Mutating a nanobody against an HPr domain-containing protein

The starting design is a nanobody that sits with all three CDR loops, and some framework, against an HPr domain-containing protein from Eubacteriales. Every structure and binding effect here is computed, not measured.

The target, possibly one domain of the full protein: MISVKIRIDSVDKVKKFSSIITKENLNCELVEGVYILDAKSIMGIFSLDLTKPIQLNIHSDDKEILNKLQDFIVNE

The starting binder: EVQLVESGGGLVQPGRSLTLSCAASGFTSNIRAMGWYRQAPGKQRELVAAINSVLTDYADSVKGRFTISRDNAKNSIYLQMNSLRPEDTALYYCAAFDRRRDPLYWGQGTQVTVSS

Here is the predicted structure of the unmutated complex.
Amino acid sequence: MISVKIRIDSVDKVKKFSSIITKENLNCELVEGVYILDAKSIMGIFSLDLTKPIQLNIHSDDKEILNKLQDFIVNE
Amino acid sequence: EVQLVESGGGLVQPGRSLTLSCAASGFTSNIRAMGWYRQAPGKQRELVAAINSVLTDYADSVKGRFTISRDNAKNSIYLQMNSLRPEDTALYYCAAFDRRRDPLYWGQGTQVTVSS
């Protein structure tokens, strides 16, 4: 399992992120405090506080996936 | 629990406008995202527009024609539908996401029919 922090604080970022997750059929989730949400749910994403970095858990060890998500990964 | 009540559907000619309304009531404190879905006969339900406190998003097929808005004081969202087309004909559902649950809360739906 790969865990990264992402920032998706604009409509364009949300749409690009969602497109990649869906197209690649990734098994992943977003974590906010005690809440764990399916990353494929647009309404679930919209329920999160998008002004802050969000934890993304990816159930894969494929490096190629990280390259596709690099525009969202926070290097902080 | 949350109740969602839609209104504003009807029969209209192509090129005309409608405004849909959805009022949320009940246990709404965990509802931070709301939206509109639609389902045409024989098709899967699809997201039309979504809104939270910061962002809005639209399906490509309605972008530029539909506008979602929110009135937090009334716990309501609206869908302004301009330049309506026959392919917009569908049952339109209001939806709300409770971040503690995967299933959305749904209204009963309001029918929009665009025909000559």

Numbering runs sequentially along each chain and follows no antibody scheme. CDR1 meets target E32, F46 and S47, while CDR2 lies over target V11, K15 and F46. CDR3 reaches from the target's strand residues Y35 and L37 to the helix carrying M43 and S47.

Binder F97, in CDR3, rests against target L37, M43, G44 and S47. Does F97H make predicted binding better or worse than at the start? Better, and the mutation is kept. Histidine holds the same neighbours and hydrogen-bonds to target S47, while binder D102 gains a hydrogen bond to the backbone of target D38. A ring with a polar edge probably suits this partly polar spot.

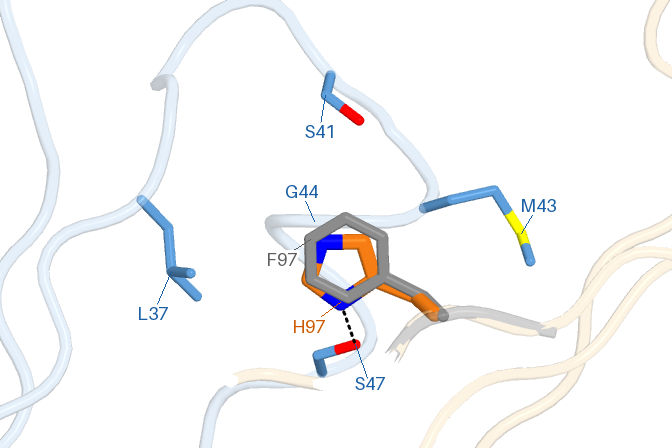
F97H among target L37, S41, M43, G44 and S47, with the old side chain gray, the new one orange and target residues blue. Throughout, dashed lines are the polar contacts of just the one model drawn; some don't hold up in repeat predictions, and the text doesn't count them.

Binder I51 grazes target F46, binder T56 grazes target V11 and F46, and binder H97 bonds to target S47. With I51T/T56V/H97F, would predicted binding match the best design so far? No, it would decrease, so the set is dropped. The hydrogen bonds to target S47, D38 and K15 go, as does contact with target I42. Undoing the previous step likely contributes, though the other mutations may too.

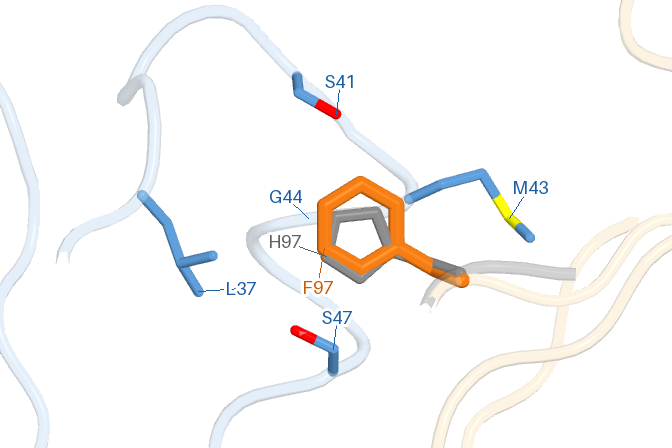
H97F among target L37, S41, M43, G44 and S47.

Binder R99, in CDR3, forms a salt bridge with target E32 and leans on target Y35. Is the predicted effect of R99S on affinity positive, negative or null? Negative, so arginine stays. Serine only brushes target Y35 and S47, and binder D102 loses its hydrogen bond. Serine is probably too short to cover this surface.

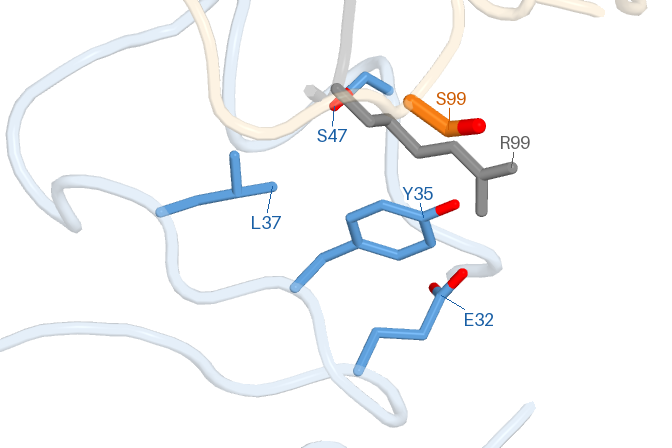
R99S near target E32, Y35, L37 and S47.

Binder V54, in CDR2, has no lasting contact with the target. Does V54R leave modelled binding better or worse? Better, and it carries forward. Arginine hydrogen-bonds to the backbone of target D9 and lies against target T51. Its long reach seems to outweigh the loss of the salt bridge between binder R32 and target E32.

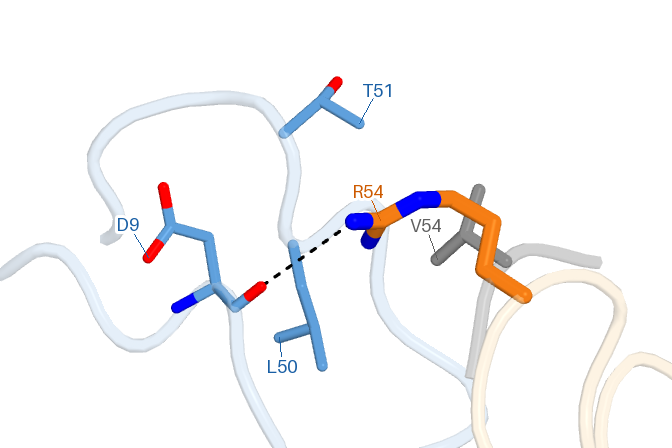
V54R near target D9, L50 and T51.

Binder A33, in CDR1, sits against target F46 and S47. If A33V were the only change, would predicted binding stay the same? No, it would fall sharply, and alanine stays. Valine adds contact with target M43, but binder R54 loses its bond to target D9. The branched side chain may be too bulky for so close a fit.

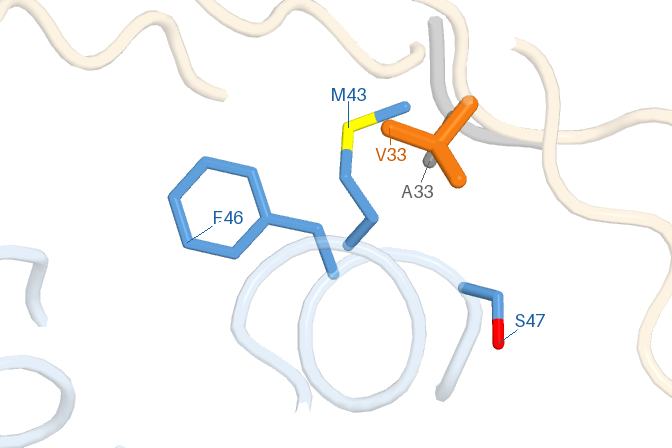
A33V beside target M43, F46 and S47.

Binder R99 now touches target S47 as well as E32 and Y35. What is the computed effect of R99Y on affinity? Negative, so it is not kept. Tyrosine retains only target Y35, although binder R32 regains its bridge to target E32. A rigid ring may be poorly shaped to span target Y35 and S47.

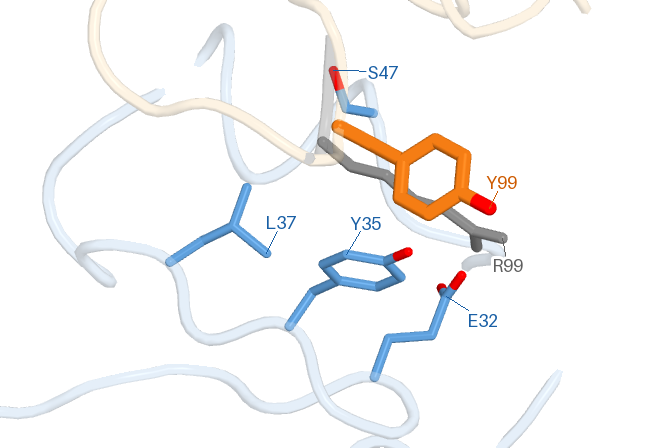
R99Y near target E32, Y35, L37 and S47.

Back at binder A33, against target F46 and S47, does A33D leave predicted binding better or worse? Far worse, and alanine again stays. The binder cannot be placed reliably, so its new contacts are unknown. As with valine, room is probably short, and burying a charge would add to the cost.

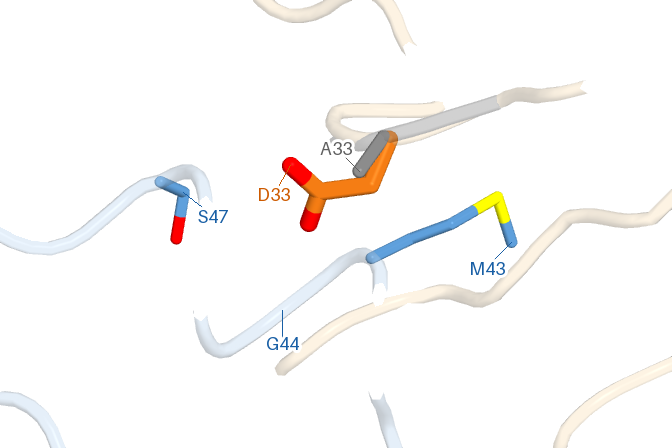
A33D near target M43, G44 and S47, with the old binder laid onto the new pose.

Binder A50, in CDR2, also touches target F46. Would modelled binding hold steady with A50W? No, it would drop steeply, and the mutation is discarded. No dependable arrangement of the complex emerges. The large indole ring plausibly takes space that the target helix needs.

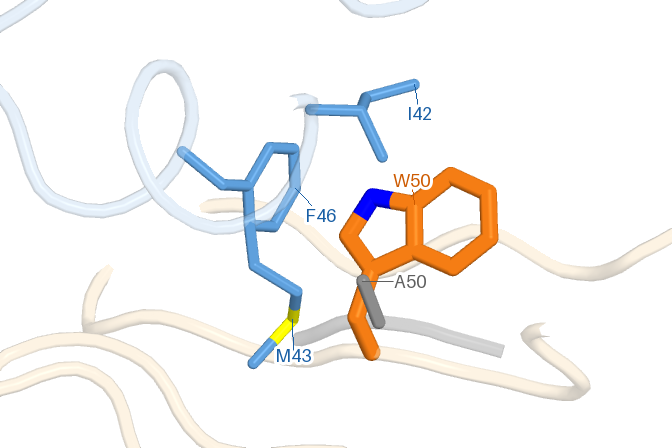
A50W beside target I42, M43 and F46.

Binder L104, in CDR3, lies against target M43. Is the expected effect of L104Y on affinity positive, negative or null? Negative, so leucine remains. Tyrosine keeps that contact and hydrogen-bonds to target S41, but binder H97 loses touch with target L37. The new bond may not repay the disturbance a larger residue causes nearby.

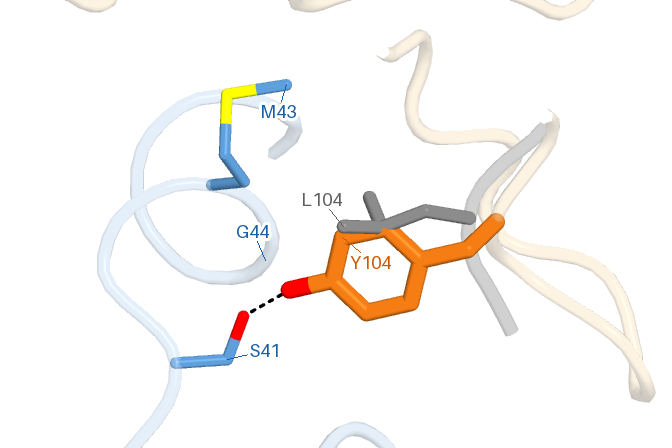
L104Y beside target S41, M43 and G44.

Binder A95, at the base of CDR3, only just reaches target M43. Is predicted binding better or worse with A95E? Worse, and the best design so far stands. Glutamate's contact is equally faint, and binder L104 comes away from target M43. A charge is probably unwelcome beside this nonpolar patch.

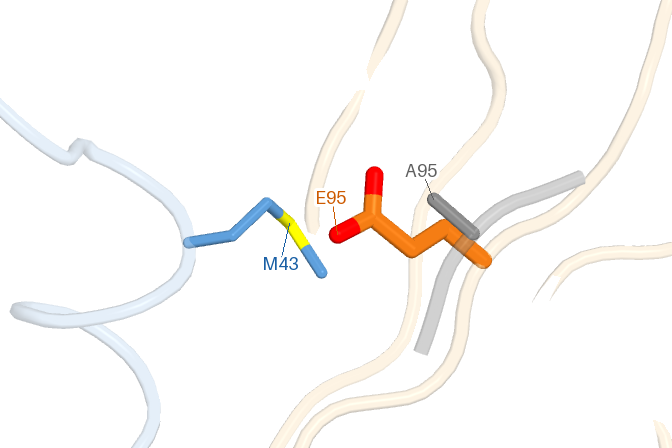
A95E near target M43.

Binder R32, in CDR1, rests on target S47. With R32H alone, would computed binding be unchanged? No, it would decrease greatly, so arginine stays. Histidine finds no stable partner, and binder H97 loses both its contact with target L37 and its hydrogen bond to target S47. Arginine's length likely helps seat this part of the interface.

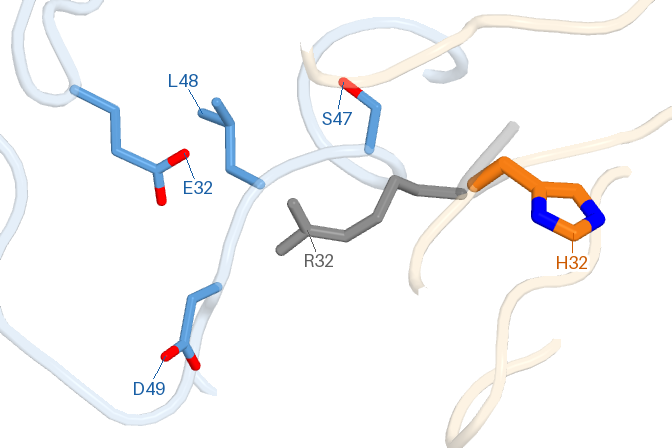
R32H near target E32, S47, L48 and D49.

Binder T56 skims target V11 and F46, and binder D57 touches both while forming a salt bridge with target K15. Binder R99 meets target E32, Y35 and S47. What is the predicted effect of T56A/D57F/R99I on affinity? Positive, and all three are kept. Binder A56 stays peripheral, F57 lies against target K15, I42 and F46, and binder I99 covers target Y35, L37 and S47. Binder R32 takes over the bridge to target E32. Trading charges for nonpolar contact may help, but this step cannot divide the credit.

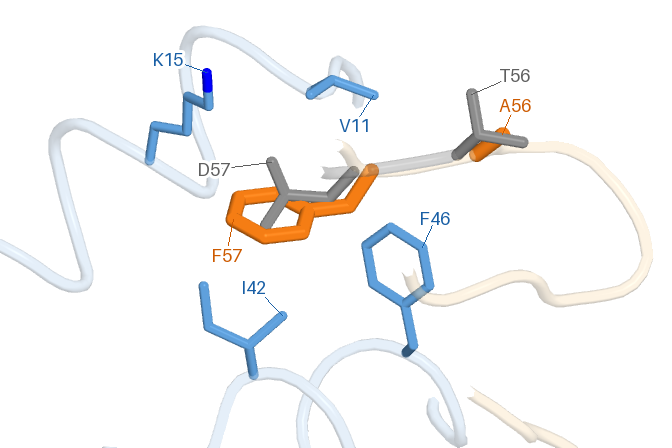
D57F and T56A near target V11, K15, I42 and F46.

Binder A56 lightly touches target V11 and F46. Does reverting it with A56T leave modelled binding better or worse? Neither, as binding looks about equal, and alanine stays. Threonine is just as peripheral. This suggests that the previous gain comes from D57F, R99I or both.

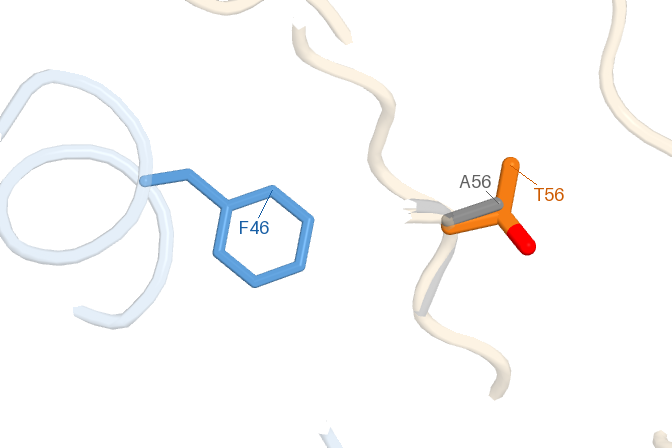
A56T near target F46.

Binder P103, in CDR3, makes no persistent contact with the target. Would predicted binding remain the same with P103L? No, it would increase, and leucine is kept. It makes no persistent contact either, but binder D102 now meets target L37, and binder L47 meets target M43. Removing proline may let the loop settle differently, though direct contacts do not explain the gain.

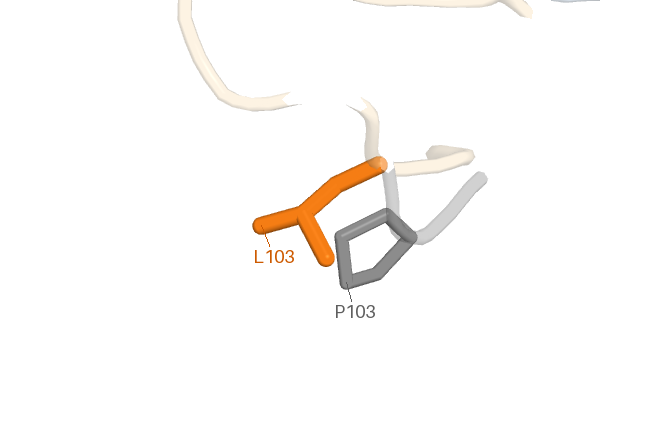
P103L, with no target residue close enough to draw.

Binder M34, in CDR1, grazes target M43, and binder A56 grazes target V11 and F46. Binder D102 touches target L37 and bonds to the backbone of target D38. Is the computed effect of M34W/A56F/D102Y on affinity positive, negative or null? Negative, so none is kept. Binder W34 and F56 remain marginal, while Y102 bonds to the backbone of target V34 and I36 and lies along target Y35 to L37. The bond to target D38 goes, however, and binder L55 and H97 lose target V11 and L37 respectively. These losses may outweigh the gains, but no single mutation can be blamed.

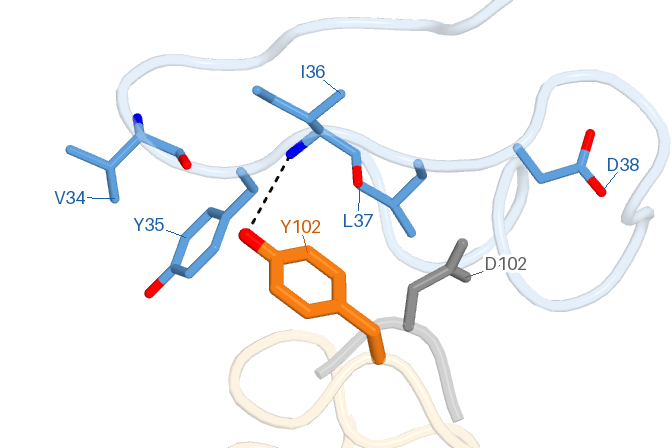
D102Y beside target V34, Y35, I36, L37 and D38.

Binder A95 brushes target M43, binder I99 covers target Y35, L37 and S47, and binder R100 leans on target Y35. Does A95Y/I99Y/R100I leave predicted binding better or worse? Far worse, and the set is dropped. Binder Y95 presses on target M43, while binder Y99 and I100 touch only target Y35. Binder H97 loses target L37, M43 and G44, which suggests that the mutations together push it out of place.

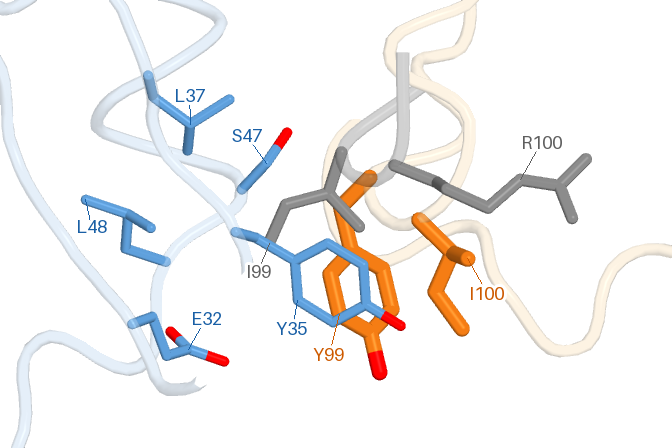
I99Y and R100I near target E32, Y35, L37, S47 and L48.

The best design overall carries V54R/T56A/D57F/F97H/R99I/P103L and is predicted to bind far better than the start.

Its sequence: EVQLVESGGGLVQPGRSLTLSCAASGFTSNIRAMGWYRQAPGKQRELVAAINSRLAFYADSVKGRFTISRDNAKNSIYLQMNSLRPEDTALYYCAAHDIRRDLLYWGQGTQVTVSS

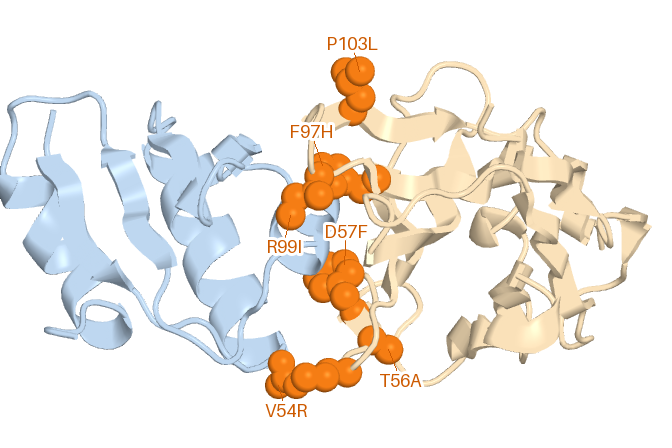
The final complex, with the target pale blue, the binder pale orange and side chains that differ from the start as orange spheres.

What does this target want from a binder? The predictions favor a close fit around target M43, F46 and S47, extended to target Y35 and L37. On the binder, that means small alanines at 33 and 50, a long arginine at 32 that reaches target E32 and S47, and a histidine at 97 that supplies both a ring and a hydrogen bond. Leucine at binder 104 suits target M43.

Around that core, they favor arginine at binder 54, within reach of target T51, and leucine over proline at binder 103. Nonpolar binder F57 and I99 are supported as a pair, while position 56 accepts alanine or threonine.

They disfavor added bulk at binder 33, 50 and 104, acidic residues at 33 and 95, histidine at 32, and serine or tyrosine at 99. New contacts alone are no assurance: every variant in which binder H97 loses touch with target L37 is predicted to bind less well.